Reviewing a helical minibinder against 8-oxo-dGTP diphosphatase

The starting design was a 74-residue minibinder that laid two helices across strands and loops of 8-oxo-dGTP diphosphatase from Eubacteriales.

Target sequence: MEMTTLCYIEKDDCYLMLHRVSKKNDVNKDKWIGVGGHFEKDETPEECLLREVKEETGLTLTSYQFRGIVTFISDKVGHAEYMCLYTADGYEGEMISCDEGTLEWVPKKDIYQLNLWEGDRIFHRLIAENAPFFSLKLRYEGDVLVEAKLNGQPV

Starting design: MRRSRSSSRRERRREELERELEMAEIAIAVIRQAIARLEAAGDPQNPNQIASLEAILQNLQAEYRATQELLAAV

The predicted pose of the binder on its target:
């Protein structure tokens, strides 16, 4: 199993989105996602969050909220990924180039027009609705979302 | 004294299993903290969130025990 963080940084009714274009063997190639990555040894979720955001964007988060746990299951990967999902509404510093792709501020109203993972649309709606802390299971076969459960209930 | 090929492969396997235990411990702690936070909040809708997280916790604990058994056999 793997542990990851994913963060959507907010500014002026935009999210900072990462367009994954740089790697040929990236499962996320051509997708728009948040900023995040894998836990390292002995990290808490917040330590992983701050390290990954700093590494990928140059920004230091000053205000953020743990929104929920997203369980990713894929037929292309032999183990579950448990993602700690955050939004951040405060940061300091200036953005740098990201090795993972292109960073872009996208208006919140426009993110649903992007090439998103289908399941990410579910948690973006939950975030926009200010849902309480949630548990979301997303199961894929290839790029196709074949199962979604919110708090143990099919959605 | 130099280690044999099988000893080196056993050492890498041991290191892999130790990393898996550490990740499972981190995951268990994260899920337990999420459950505790929901219990402290007292929201009537929280039982579904808690039940879903408890199912994840049971799976992680089973994975931890299975990995411990594999490590003991190295």
């Amino acid at each position: 199993m793997e542990m990851t963080t994913l963060c959507y940084i907010e500014k002026d009714d935009c999210y900072l989105m990462l367009h994954r274009v740089s790697k040929k063997n990236d499962v996320n190639k051509d997708k728009w996602i948040g900023v995040g990555g894998h836990f390292e040894k002995d990290e808490t979720p917040e330590e992983c969050l701050l390290r990954e955001v700093k590494e990928e964007t140059g920004l230091t988060l000053t205000s953020y909220q743990f929104r929920g746990i997203v369980t990713f299951i894929s037929d292309k990967v032999g183990h579950a990924e448990y993602m700690c999902l955050y939004t951040a509404d405060g940061y300091e510093g200036e953005m740098i180039s990201c090795d993972e792709g292109t960073l872009e501020w996208v208006p919140k109203k426009d993110i649903y027009q992007l090439n998103l993972w289908e399941g990410d649309r579910i948690f973006h709606r939950l975030i926009a609705e200010n849902a309480p802390f949630f548990s979301l299971k997303l199961r894929y076969e290839g790029d196709v979302l074949v199962e979604a459960k919110l708090n143990g209930q099919p959605v | 004294m130099r280690r044999s090929r099988s000893s080196s492969r056993r050492e890498r396997r041991r290191e892999e299993l130790e990393r898996e235990l550490e990740m499972a411990e981190i995951a268990i702690a994260v899920i337990r903290q999420a459950i505790a936070r929901l219990e402290a909040a007292g929201d009537p809708q929280n039982p579904n969130q808690i039940a879903s997280l408890e199912a994840i916790l049971q799976n992680l604990q089973a994975e931890y025990r299975a990995t411990q058994e594999l490590l003991a056999a190295v």

On the binder's first helix, E22, M23 and I26 met the target loop carrying F39 and K41, while A27, V30, I31, A34 and L38 covered a hydrophobic stretch that included target M3, F66, I69 and F133. On the second helix, Q49 and S52 lay against target N151, and L53, I56 and L60 ran across target I69, Y82 and M1. Hydrogen bonds joined binder S52 to target S135 and binder E63 to the backbone of target M1.

All structures, and every judgment of whether binding rose, fell or held, were computed rather than measured. Each variant was made from the best design so far, the incumbent.

Predicted affinity after R37Q+E63I stood below that of the starting design. Binder R37 had only grazed target F66 and F133, and glutamine made no lasting contact. Isoleucine at 63 lost both the hydrogen bond and the packing with target M1. That seemed the likelier cost, although the mutations were not tested separately.

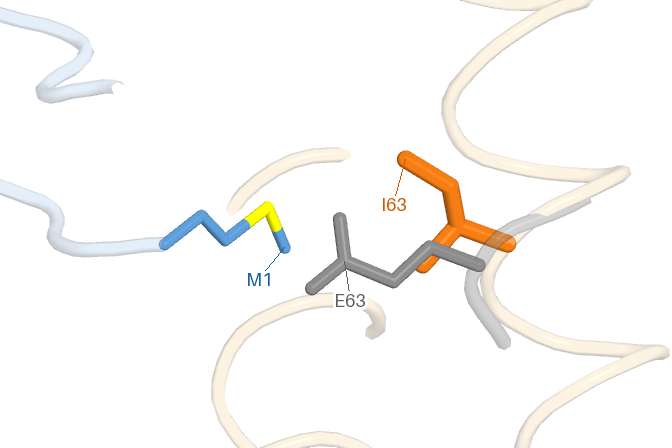
E63I beside target M1, with the old side chain in gray, the new one in orange and the target in blue. Dashes in these pictures mark polar contacts in a single prediction; only those that persist from model to model count as bonds in the text.

I56E+E63R: a far worse binder, by prediction. Glutamate at 56 stayed against target Y82 and formed a hydrogen bond to it, but arginine at 63 lost the bond to target M1, and binder S52 lost its bond to target S135. Placing a charge in a largely hydrophobic row may have cost more than the new bond returned.

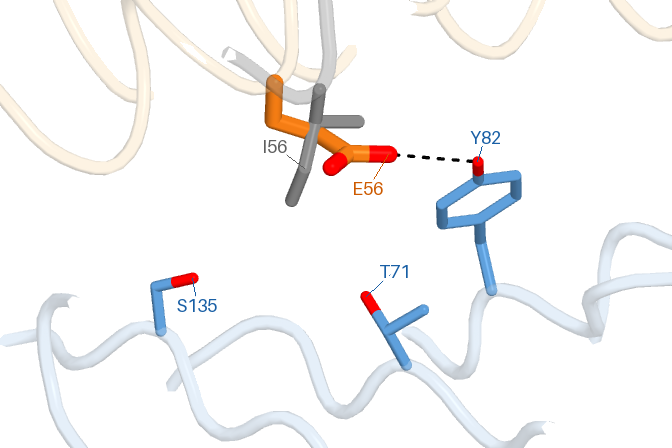
I56E with target T71, Y82 and S135.

The M1K+E22N+N48G variant showed better predicted binding and became the incumbent. Asparagine at 22 kept the contact with target K41 and added hydrogen bonds to the backbone and side chain of target D42. A neutral amide can donate such bonds where glutamate would face a like charge, which plausibly explained the gain. Binder I26 also picked up target D42, and binder A27 reached target M1. Binder position 1 remained free of steady contact, and 48 still only brushed target N151.

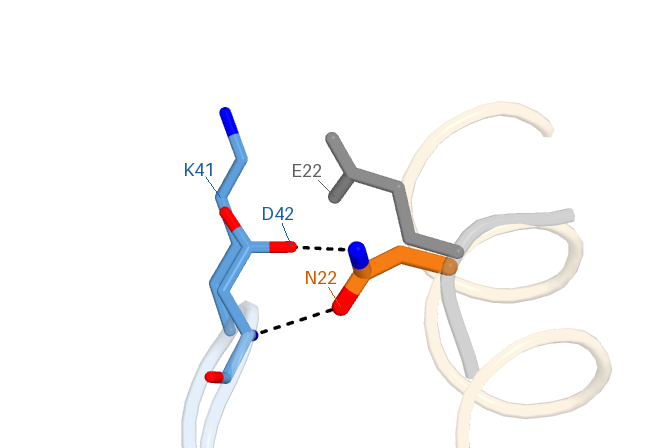
E22N with target K41 and D42.

Computed affinity after A34V+E63S fell below the incumbent's. Valine at 34 added target F66 to the existing contact with F133, but serine at 63 was apparently too short to hold target M1, and binder A27 lost that residue too. Any benefit from the larger hydrophobic side chain did not make up the difference.

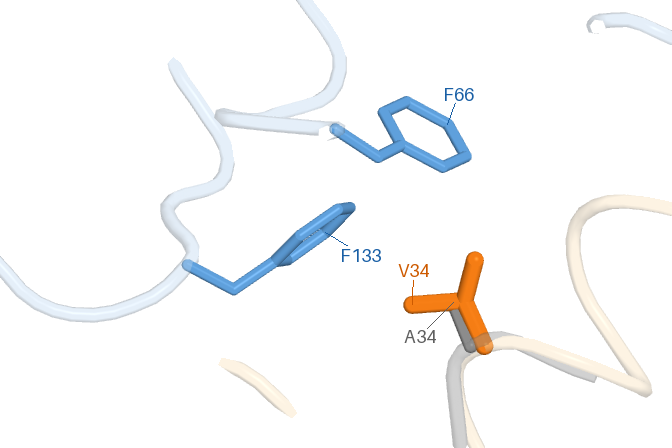
A34V with target F66 and F133.

M23I+A27G: no real change in predicted binding, so the incumbent stayed. Isoleucine at 23 kept target M1, M3 and F39 while dropping E2. Glycine at 27 gave up alanine's packing on target M1 and M3, leaving only a faint touch on M3. This part of the first helix seemed to tolerate some loss of contact.

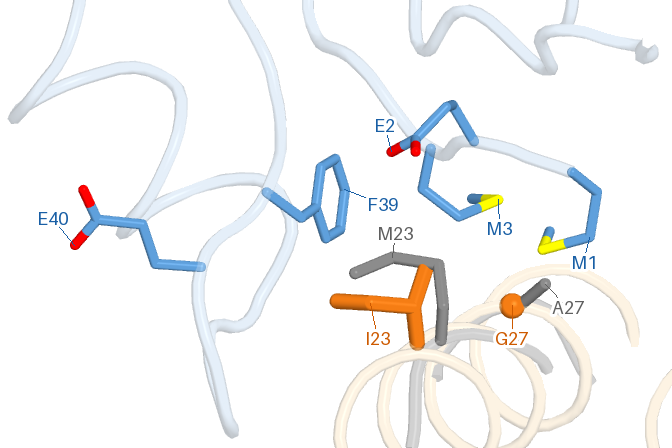
M23I+A27G with target M1, E2, M3, F39 and E40.

The A24M+A27L+L38A variant showed far poorer modelled binding. Methionine at 24 settled on target M1 and leucine at 27 extended to target Y82, but binder M23 lost target M1 and F39, and binder N22 shifted its packing from target K41 to D42. Alanine at 38 no longer reached target F133. Crowding around 27, the uncovered F133, or both could have been responsible.

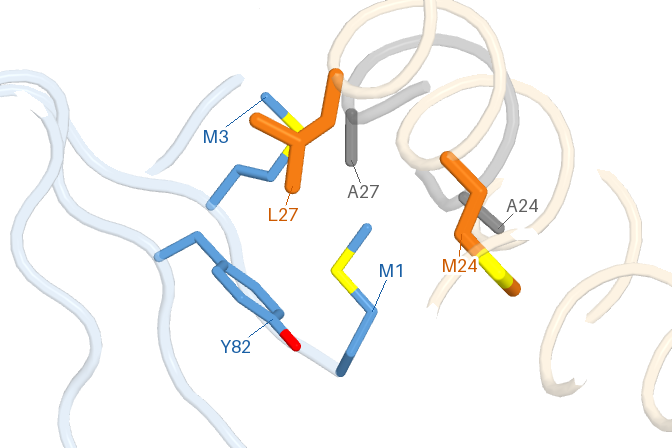
A24M+A27L with target M1, M3 and Y82.

Expected affinity after R19E+Q49S stood about level with the incumbent's, and neither mutation was kept. Reversing the charge at 19 removed a salt bridge to target E2. Serine at 49 stayed on target N151 but lost the hydrogen bond that glutamine made in the incumbent to the backbone of target F133. Neither polar link appeared essential.

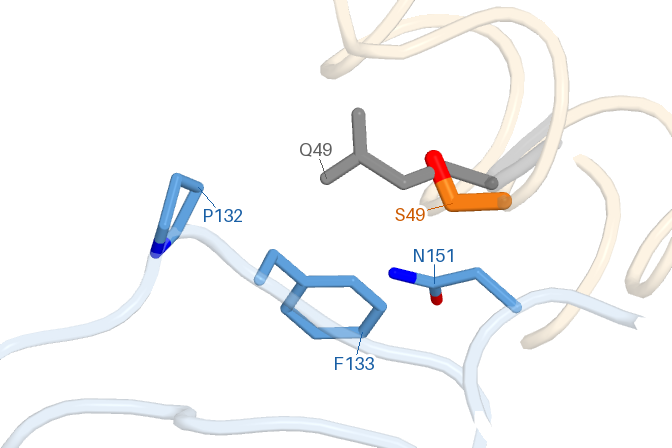
Q49S with target P132, F133 and N151.

A27G+P47A: a better predicted binder, and the new incumbent. Glycine again traded packing on target M1 and M3 for a light touch on M3, and position 47 had no stable contact before or after. The contacts did not explain the gain. Since A27G had been neutral alongside M23I, replacing the proline early in the second helix may have mattered, or M23I may have masked a benefit.

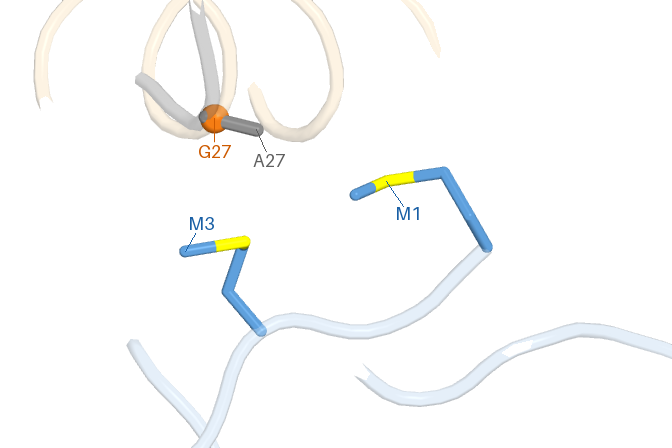
A27G with target M1 and M3.

The R19W+D43N variant showed essentially unchanged computed binding and was set aside. Binder R19 by now only skimmed target E2, and tryptophan lay against target E40 and K41 instead. Position 43, in the binder's connecting loop, stayed off the target. The new packing brought no evident benefit, perhaps because these charged residues offered the ring little shelter from water.

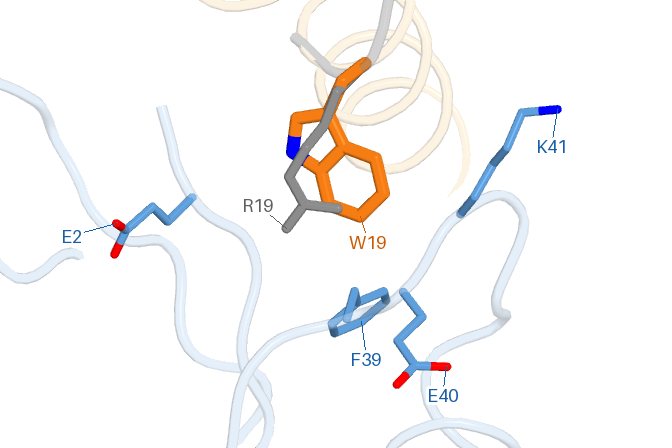
R19W with target E2, F39, E40 and K41.

Predicted affinity after N22Q+L53G dropped far below the incumbent's. Glutamine, one methylene longer than asparagine, kept target K41 but lost the hydrogen bonds to D42. Glycine at 53 removed the packing on target I69 and S135 and may also have loosened the helix. Elsewhere, binder I26 left target D42, and target M1 lost its packing with binder L60 and its hydrogen bond with binder E63. With both helices affected, the blame could not be divided.

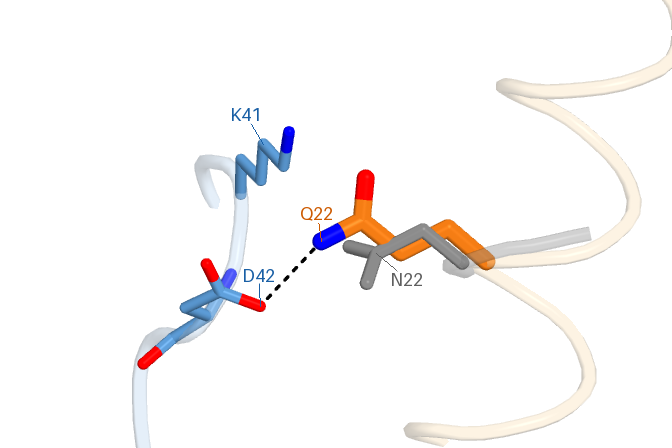
N22Q with target K41 and D42.

R3P+R19W: no appreciable change in modelled binding, and no new incumbent. Tryptophan again exchanged a marginal contact with target E2 for packing on E40 and K41. Binder position 3 had no steady contact as either residue, and a proline so near the chain's start probably disturbed little.

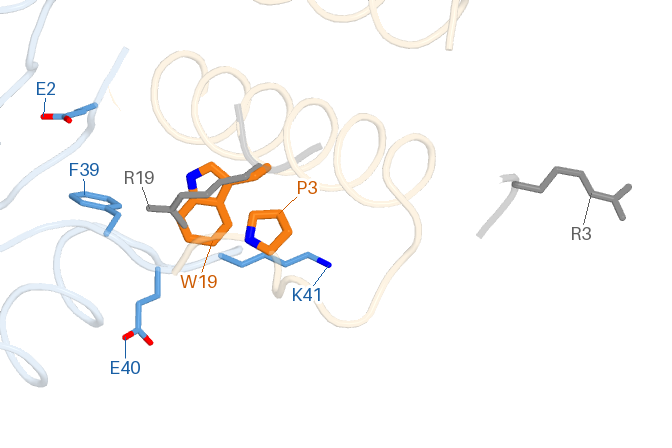
R3P+R19W with target E2, F39, E40 and K41.

The L53K+I56V variant showed far poorer predicted binding. It could not be placed reliably on the target, so its contacts were unknown. Binder L53 had rested on target I69 and S135, and I56 on target Y82. A charged lysine in the leucine's hydrophobic seat was the more drastic change, though the shorter valine may have contributed.

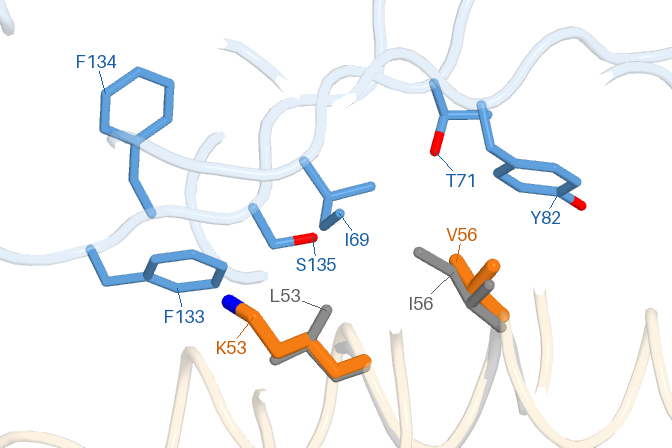
L53K+I56V laid onto the earlier design's pose, with target I69, Y82, F133 and S135.

Computed affinity after I26V+G48N remained near that of the incumbent, which was retained. The smaller valine at 26 still reached target F39 and D42. Restoring asparagine at 48 firmed up the contact with target N151, while binder Q49 lost its hydrogen bond to target F133. The result suggested that N48G had not driven the earlier gain.

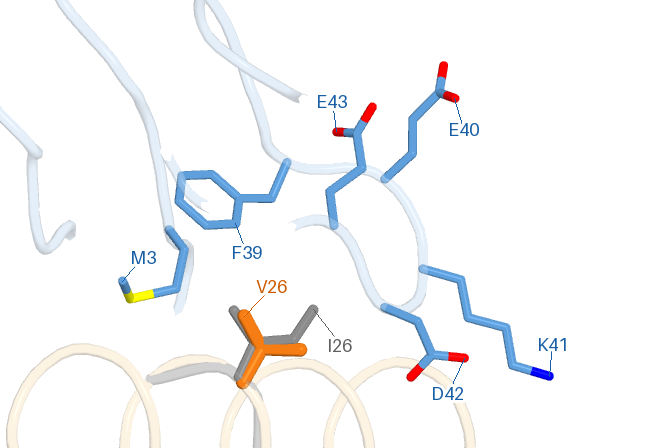
I26V with target M3 and the loop from F39 to E43.

R13L+R19W: predicted binding much as before, with neither mutation carried forward. Binder position 13 did not engage the target as arginine or leucine. Tryptophan at 19 once more left target E2 for E40 and K41, a reproducible contact that again brought no gain.

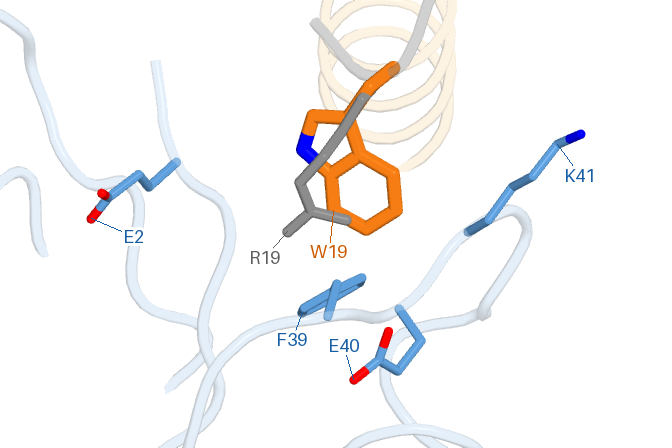
R19W near target E2, F39, E40 and K41.

The I31V+L53Q+E63W variant showed far poorer computed binding and yielded no trustworthy bound structure. In the incumbent, binder I31 and L53 had converged on target I69 from opposite helices, and E63 had held target M1. Shrinking one partner of I69 and making the other polar probably undermined that patch, but the bulky tryptophan could also have been at fault.

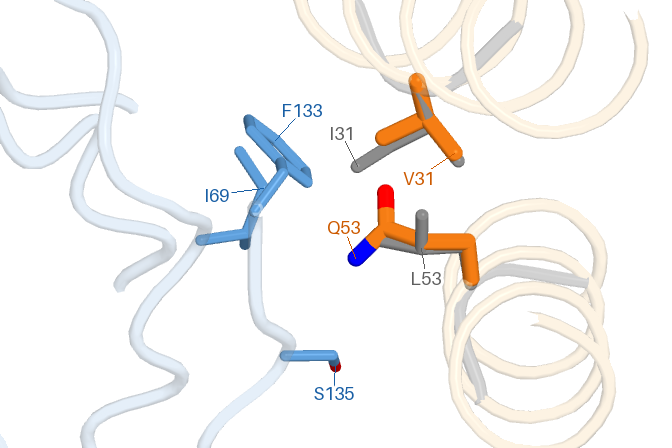
I31V+L53Q laid onto the earlier design's pose, with target I69, F133 and S135.

Modelled affinity after N22T+I26L+Q49R stood below the incumbent's. Leucine at 26 preserved the contacts with target F39 and D42, and arginine at 49 kept glutamine's contacts while adding target P132. Threonine at 22 still lay on target K41 but made no hydrogen bonds to D42. That was the visible loss, and it pointed again to the reach and geometry of asparagine.

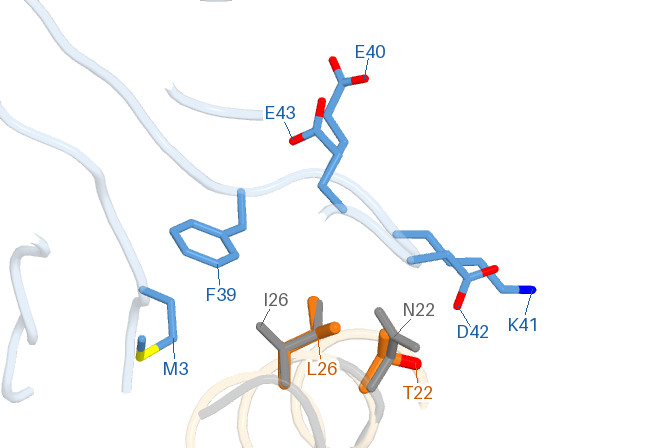
N22T+I26L with target F39, K41, D42 and their neighbours.

R19W+A24L+N59D: no clear change in expected binding, so the incumbent held. Tryptophan returned to target E40 and K41, leucine at 24 turned a glancing contact with target M1 into packing, and binder position 59 stayed unengaged. Binder E20 gained a hydrogen bond to the backbone of target M1 as binder E63 lost its own and L60 lost its packing there. The first helix seemed to have taken over part of the second's hold on that residue.

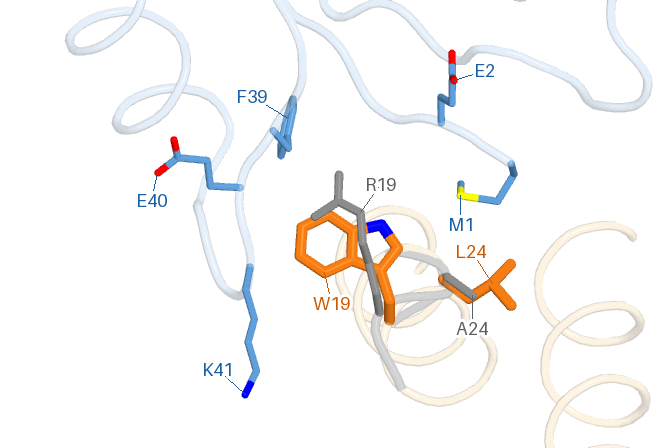
R19W+A24L with target M1, E2, F39, E40 and K41.

The best design overall carried M1K+E22N+A27G+P47A+N48G. It was predicted to bind far better than the start, and its interface was modelled with confidence.

Final design: KRRSRSSSRRERRREELERELNMAEIGIAVIRQAIARLEAAGDPQNAGQIASLEAILQNLQAEYRATQELLAAV

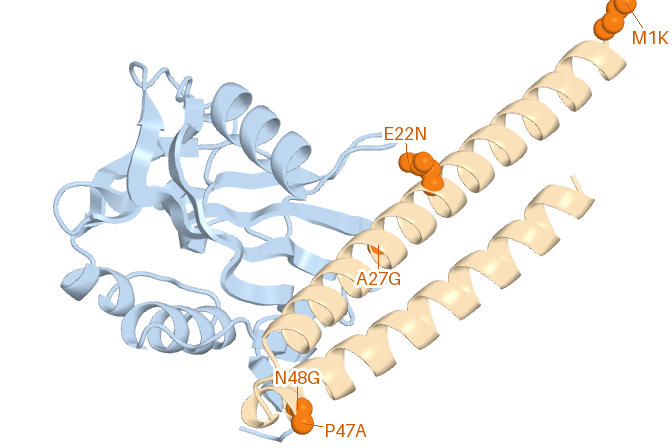
The final complex, with the target in pale blue, the binder in pale orange and the side chains that differ from the start as orange spheres.

The predictions favored a hydrophobic binder face with specific polar contacts around it. Binder M23 and I26 covered target F39, V30 met target M3 and P45, I31 and L53 shared target I69, A34 and L38 covered target F133, and I56 and L60 lay on target Y82. Among the polar positions, the best supported choice was asparagine at 22, bonded to target D42 in a way that glutamate, glutamine and threonine did not reproduce. Glutamate at 63 for target M1 and serine at 52 for target S135 also looked worth keeping, as did a small residue at 27.

Because mutations always came in groups, the cautions were inferences. Every variant that replaced binder L53, whether with glycine, lysine or glutamine, was predicted to bind far worse, and every one that replaced E63 also lost ground. The predictions likewise argued against a charge at 56, and against bulk at 27 combined with a trimmed 38. Binder positions 19 and 49 tolerated change, but extra packing from tryptophan at 19 earned nothing. What the predictions favored most was keeping leucine against target I69 and asparagine against target D42.